The target is a Toprim domain-containing protein from Sulfurihydrogenibium, possibly just one domain of it. The site spans helices, strands and loops, with hydrophobic side chains bordered by polar ones. All structures and outcomes here are computed, and none comes from an experiment.

Target sequence: MLVEGKRDLKKLSSYGISNIIVLQGKKYYDVVESILNNFNKCIILFDVDKHGDKMFQKFSQMLKAEGIQVDSSYRDYIKSLNIEEIENLP

Starting binder, an 89-residue miniprotein: DLEEELRKLEKKLRKLEKKMEKDMKEFIRAQAEEAAAAGGGGSPEAKKEKRELMMMMPPEFLEMLRLHNQMDQIEQQLRRLRRRRRRQQ

Computed backbone of the complex, before any changes:
């Protein structure tokens, strides 16, 4: 799965989730290459705010161009709960 | 066998999806019954408190997220194995 920052990684890892790719501090093409190597379909959990929406749309386009499916279902559910930041998950 | 592991995870995920849906339906029904018992005059304070309780994430959601991410990785491993078999033929 793809997340925005190190705090999101720390939060999700605390639940026992592995294979998390972090965008922060990396070039976008390096992130896309890492996803191609590890996933057939990629869950994206960027923060639910203006910046996160833009980044989600950008990475969805880049991954689709590489033939990787994007899973938005978990991000959409988090959005329905009015949770904006992934690090603030309970 | 990766294919068998994937099938087991898919079955687990479907069970969790059904359980989560059932739990959410029961929560919504219980919330509606509570509002009706209050005579429909729920205060803004009570409505805010109910919204905060609904913001609690179902425990099934995080397990579903963990399983789904694991399944996506296994599917990539299977894709790589199938490509290797084609090259060796």

The binder lays its second helix across the site, from target Pro90 and Tyr77, past Tyr74 and Ile43, to Phe39 and Asn40. Each variant carries binder substitutions and is compared with the current lead, initially this starting design.

I'd call Glu34Leu with Gln73Val neutral for predicted binding. Position 34, in the first helix, makes no steady contact either way. Val73 gives up glutamine's hydrogen bond to target Asn19 but still lies against Asn19 and Phe39, so that bond may be dispensable. Neither substitution is kept.

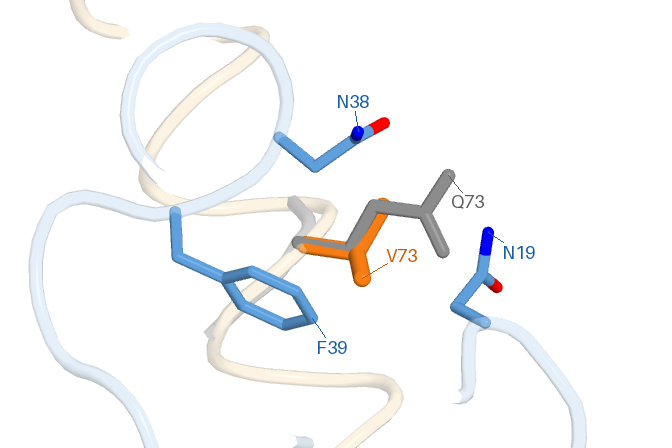
Gln73Val beside target Asn19, Asn38 and Phe39, with the old side chain gray, the new one orange and target residues blue. Throughout, dashed lines are the polar contacts of just the one model drawn; the text counts only contacts that most of the models share.

Were the binder to take on Phe61Met and Gln76Ala, the predicted result would be a loss of binding. Met61 keeps the ring's partners, target Tyr74, Tyr77 and Ile78, and adds Leu89, but binder Met57 and Pro58 lose contacts. Ala76 cannot make glutamine's hydrogen bond to the backbone of target Leu36. Either change could be responsible, and the lead stands.

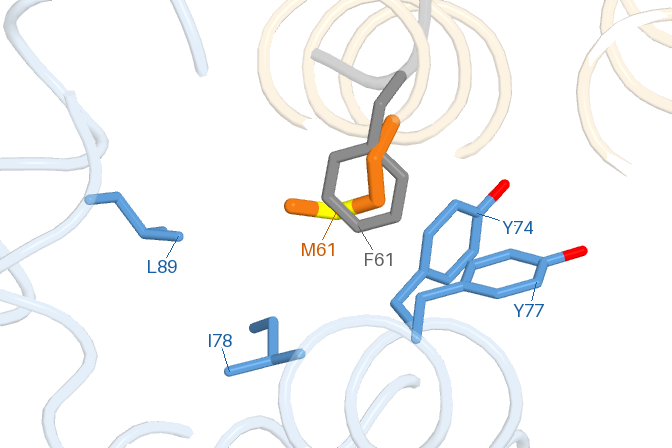
Phe61Met among target Tyr74, Tyr77, Ile78 and Leu89.

Following Ser43Ala and His68Thr, modelled binding is enhanced, and both enter the current lead. Binder position 43 is in a loop without steady target contact. Thr68, like histidine, rests on target Ile43 and Tyr74 and hydrogen-bonds to Tyr74. A compact hydroxyl-bearing residue may fit more easily, but the unchanged contacts do not explain the gain.

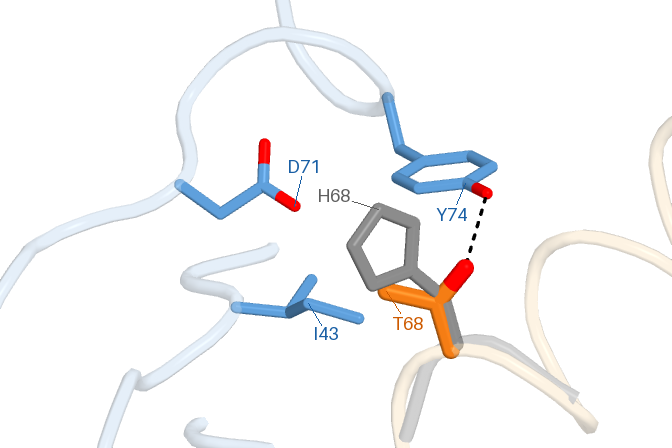
His68Thr with target Ile43, Asp71 and Tyr74.

When Gln73Val and Gln76Ala are applied together, predicted binding strengthens, and both are carried forward. The hydrogen bonds to target Asn19 and Leu36 go, leaving valine and alanine against target Phe39. Small nonpolar groups plausibly suit that ring better than flexible amides. Ala76's presence here also casts suspicion on Met61 for the earlier loss.

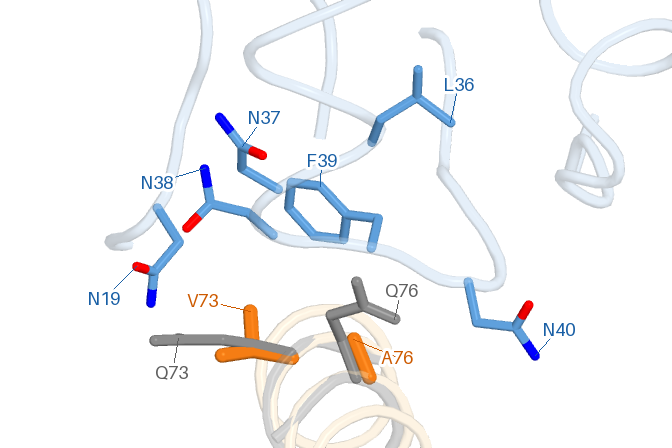
Gln76Ala and Gln73Val with target Asn19, Leu36, Asn37, Asn38, Phe39 and Asn40.

Grafting Phe61Leu, Arg79Phe and Arg80Lys onto the current lead greatly loosens its predicted grip, so none is kept. Leu61 retains phenylalanine's partners, but Phe79 cannot hydrogen-bond to target Asn40, and Lys80 loses the bond to the backbone of target Asn37. Stripping polar links from this asparagine-rich edge may contribute, though no substitution is isolated.

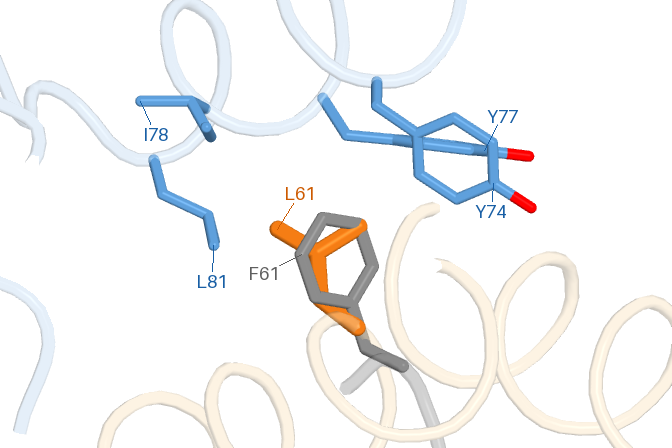
Phe61Leu among target Tyr74, Tyr77, Ile78 and Leu81.

The Met56Phe, Met57Ile and Arg66Tyr variant is predicted to be a far weaker binder and is dropped. It has no reliable pose, so only the old contacts are informative: both methionines touch target Leu81, Met57 reaches Pro90, and Arg66 lies along target Gly16 and Ile17. Stiffer replacements may follow these surfaces poorly.

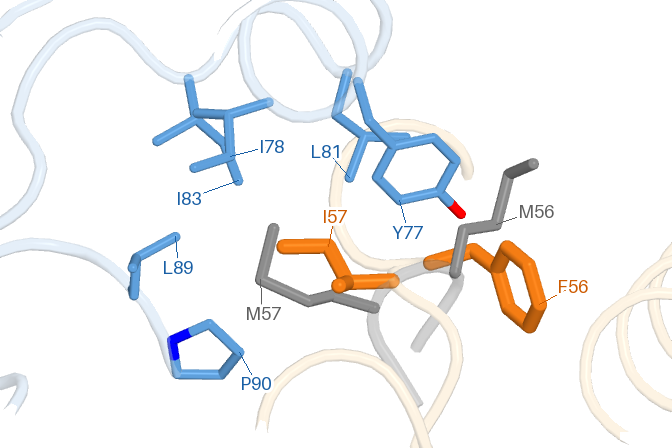
Met57Ile and Met56Phe, laid onto the earlier design's pose, with target Tyr77, Ile78, Leu81, Ile83, Leu89 and Pro90.

I'd call Leu13Ile, Phe61Leu and Asp72Arg a heavy loser in predicted binding, and the lead stays. No dependable placement emerges. Leu13 only grazes target Tyr74 in the lead, while Phe61 is central. Arg72 would remove aspartate's like-charge pairing with target Asp71, but could create another with target Lys41.

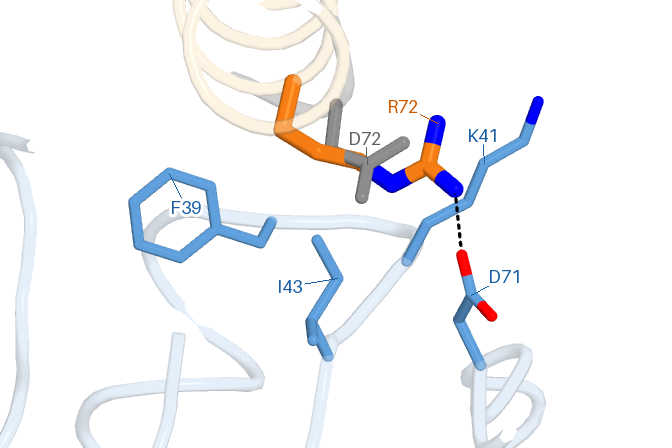
Asp72Arg with target Phe39, Lys41, Ile43 and Asp71.

With Phe61Met and Asp72Ile, the expected result is a loss of binding, and neither is kept. Ile72 removes the charge near target Asp71 and adds contact with target Ile43. Met61, however, misses target Ile78, and binder Met20 leaves target Tyr77. Both Met61 variants fare worse, suggesting that a flexible chain replaces the ring poorly.

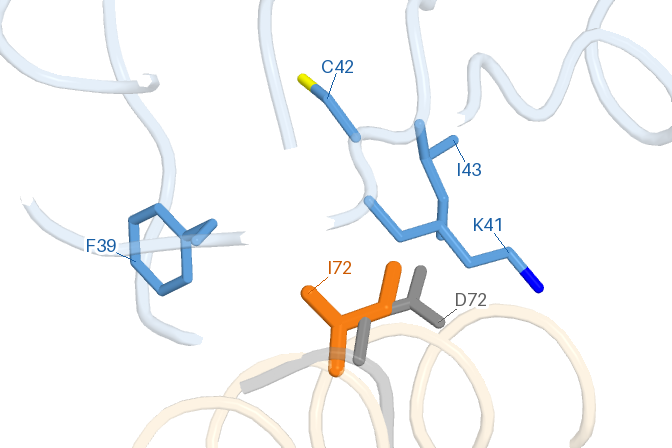
Asp72Ile with target Phe39, Lys41, Cys42 and Ile43.

Following Leu13Arg, Val73Ser and Arg79Ile, predicted binding is essentially unaltered, as is the lead. Arg13 has no steady contact, Ser73 merely brushes target Asn19, Asn38 and Phe39, and Ile79 touches target Asn40 without a hydrogen bond. These positions seem tolerant, which argues against that bond alone explaining the Phe79 variant's decline.

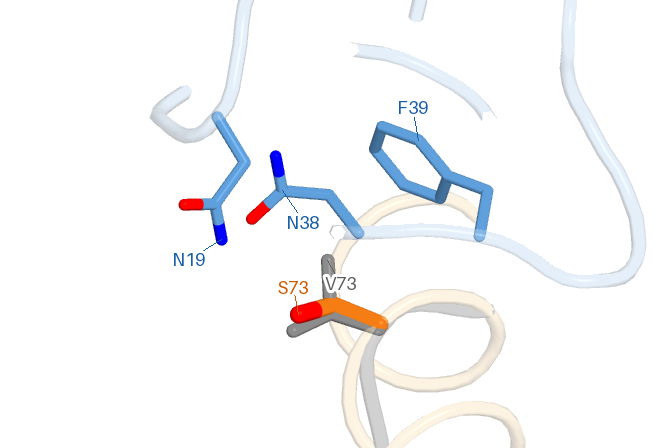
Val73Ser beside target Asn19, Asn38 and Phe39.

When Met57Gln and Phe61Arg are applied, binding is expected to weaken sharply, so both are discarded. No trustworthy pose is found. The original residues cover target Leu81, Pro90, Tyr74, Tyr77 and Ile78, and an amide and a charge probably pay too much to shed water against this largely hydrophobic surface.

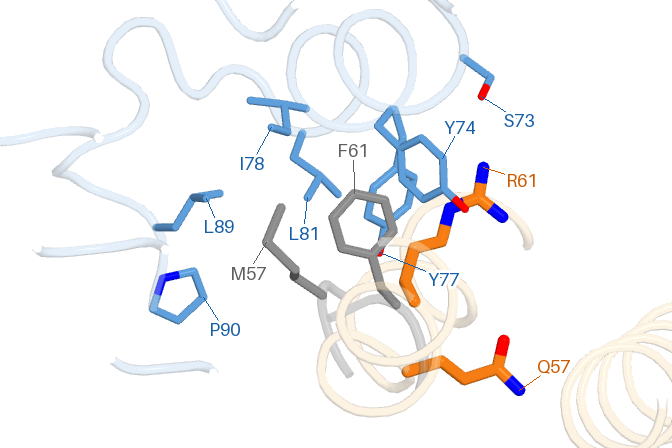
Phe61Arg and Met57Gln with target Ser73, Tyr74, Tyr77, Ile78, Leu81, Leu89 and Pro90.

Grafting Leu13His, Lys18Pro and Pro58Ile onto the current lead improves its predicted grip, and all are carried forward. His13 still only skims target Tyr74, and position 18 has no steady contact. Where Pro58 hardly reached target Tyr77, Ile58 settles on target Ile83 and Pro90, while binder Phe27 gains target Leu81. The added hydrophobic packing is a plausible cause, though Ile58 is not tested alone.

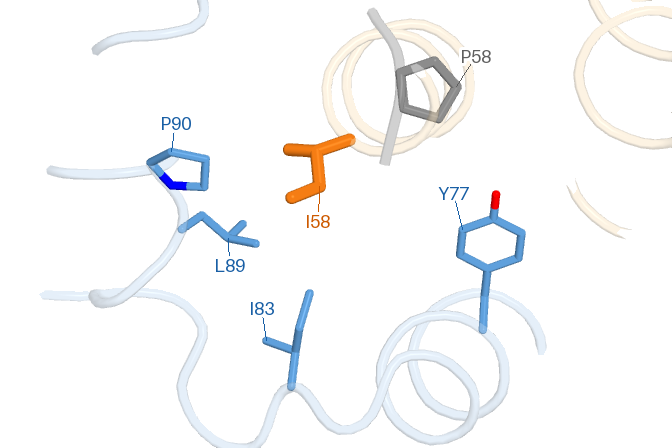
Pro58Ile with target Tyr77, Ile83, Leu89 and Pro90.

The Met20Asp, Ile58Tyr and Arg79Gln variant is modelled as a much weaker binder and is set aside. Gln79 keeps the bond to target Asn40. Tyr58 hydrogen-bonds to target Tyr15 and touches Leu81, Leu89 and Pro90, but leaves Ile83. Asp20 loses target Tyr77, and binder Met24 and Phe27 also lose their contacts. Disengagement of the first helix may outweigh the tyrosine's additions.

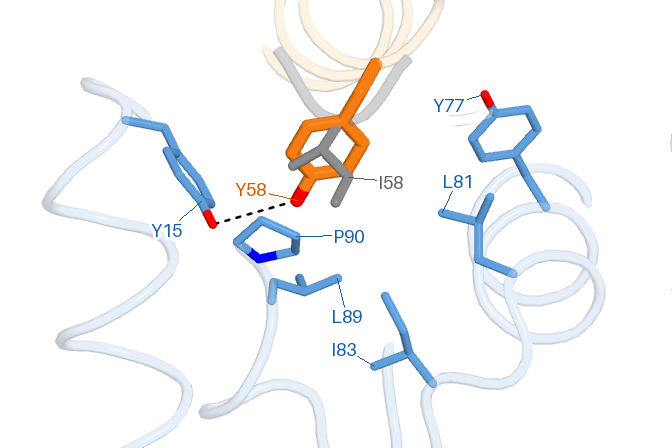
Ile58Tyr with target Tyr15, Tyr77, Leu81, Ile83, Leu89 and Pro90.

I'd call Met20Phe, Phe61Asp and Val73Thr about neutral for predicted binding, so the lead is retained. Asp61 abandons target Tyr74 and Ile78 but hydrogen-bonds to Tyr77, while Phe20 covers both tyrosines. Thr73 bonds to target Asn19 and leaves Phe39. The new ring at 20 may compensate for the one lost at 61, so Phe61 itself is not indispensable.

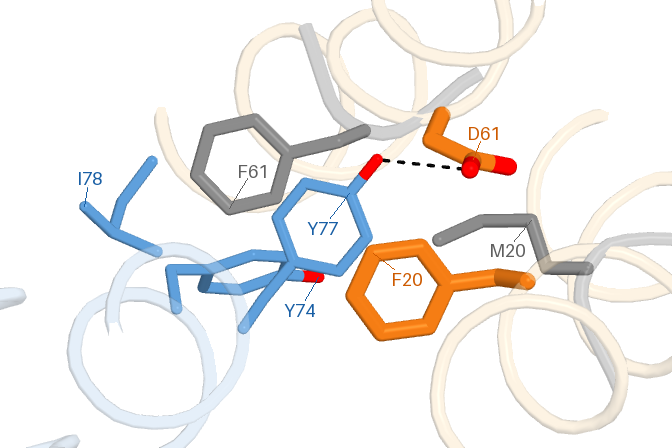
Phe61Asp and Met20Phe with target Tyr74, Tyr77 and Ile78.

Were the binder to take on Phe27Tyr, Arg66Lys and Asn69Gln, it would suffer a large predicted loss of binding, so they are left out. Tyr27 still touches target Leu81, but Lys66 loses target Gly16. Gln69 keeps asparagine's bonds to the backbone of target Ser18 and Asn19 but loses the one to Met1, and binder Leu65 leaves target Leu45. The longer amide may disturb a close fit.

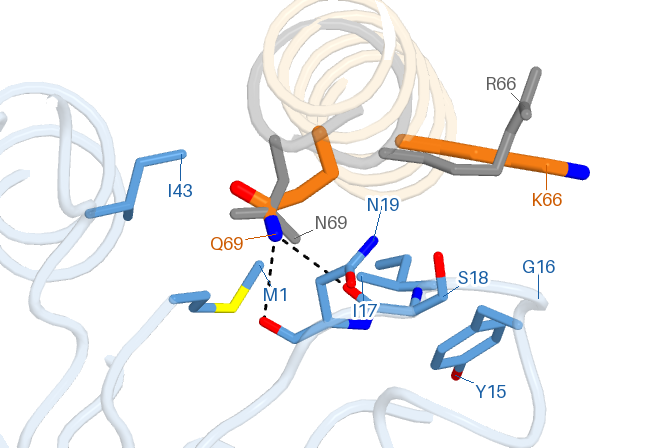
Asn69Gln and Arg66Lys with target Met1, Tyr15, Gly16, Ile17, Ser18, Asn19 and Ile43.

Following Phe27Tyr and Leu65Phe, predicted binding is drastically reduced, and neither is adopted. The variant cannot be placed with confidence. Leu65 nestles among target Met1, Ile17, Ile43, Leu45 and Tyr74, where a ring may be too bulky. Tyr27, which adds a hydroxyl near target Leu81, is common to this loss and the previous one and could share the blame.

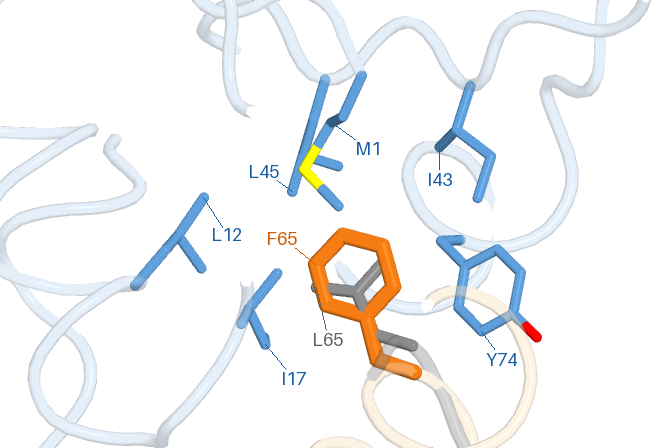
Leu65Phe among target Met1, Leu12, Ile17, Ile43, Leu45 and Tyr74.

When Met64Phe, Thr68Leu and Arg79Tyr are applied, modelled binding weakens severely, and the lead stands. Again no credible pose results. Met64 and Thr68 both lie against target Tyr74, so the replacements may crowd it, and leucine lacks threonine's hydrogen-bonding hydroxyl. Tyr79 swaps the arginine at target Asn40 for a ring.

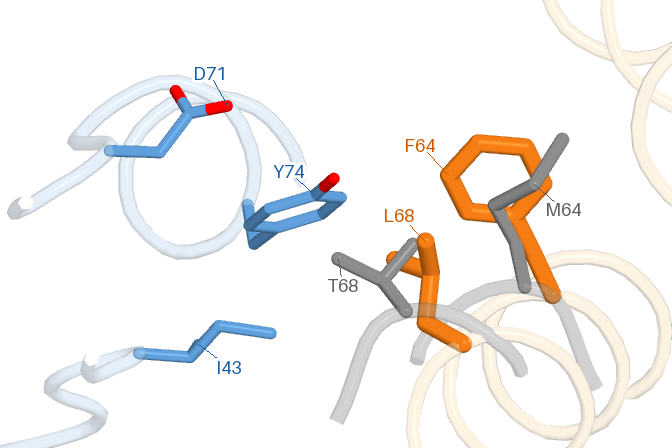
Thr68Leu and Met64Phe with target Ile43, Asp71 and Tyr74.

Grafting Gln31Glu and Leu81Ala onto the current lead leaves its predicted grip about the same, and neither is kept. Gln31 scarcely meets target Ser80, whereas Glu31 hydrogen-bonds to target Asn82. Binder position 81 makes no steady contact, and Arg79 lets go of target Asn40. These peripheral changes may cancel, or simply matter little.

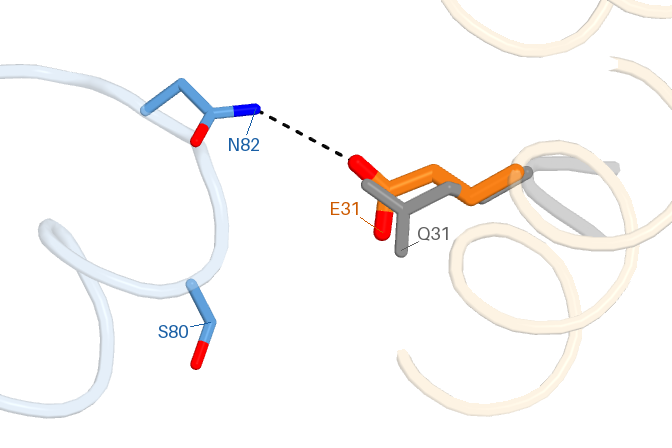
Gln31Glu with target Ser80 and Asn82.

The best design carries Leu13His, Lys18Pro, Ser43Ala, Pro58Ile, His68Thr, Gln73Val and Gln76Ala. It is predicted to bind far better than the start, with a confidently modelled interface.

Its sequence: DLEEELRKLEKKHRKLEPKMEKDMKEFIRAQAEEAAAAGGGGAPEAKKEKRELMMMMIPEFLEMLRLTNQMDVIEAQLRRLRRRRRRQQ

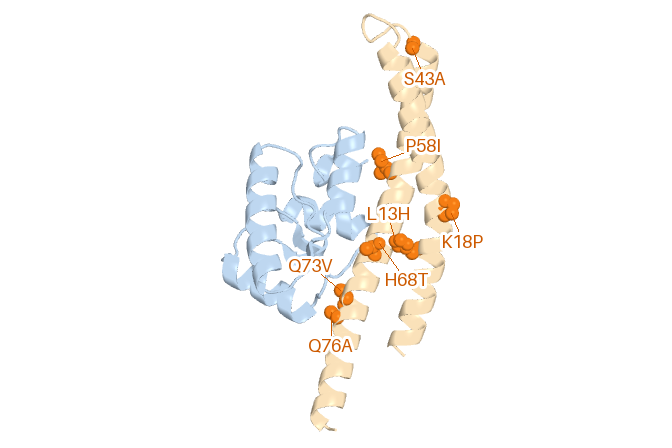
The final complex, with the target pale blue, the binder pale orange and side chains that differ from the start as orange spheres.

The predictions favor a hydrophobic stripe along the binder's second helix: methionine at 57 against target Leu81, isoleucine at 58 on target Ile83 and Pro90, and leucine at 65 in the pocket around target Ile17, Ile43 and Leu45. Target Tyr74 and Tyr77 appear to want an aromatic partner, from position 61 or perhaps 20, supported by nonpolar residues at 20, 24 and 27 in the first helix.

Farther along, the favored fit is compact: threonine at 68 bonded to target Tyr74, asparagine at 69 bonded to the target backbone, and small residues at 73 and 76 beside target Phe39. Arg66, Asp72 and Arg80 are best retained, as no variant replacing them helps, while 13, 73 and 79 allow some variety.

Because substitutions come in groups, the cautions are inferences. The predictions disfavor extra bulk at 58, 64, 65 and 69, leucine at 68, methionine, leucine or arginine at 61, aspartate at 20, tyrosine at 27 and aromatic rings at 79. They favor close packing on this target over simply adding hydrogen bonds.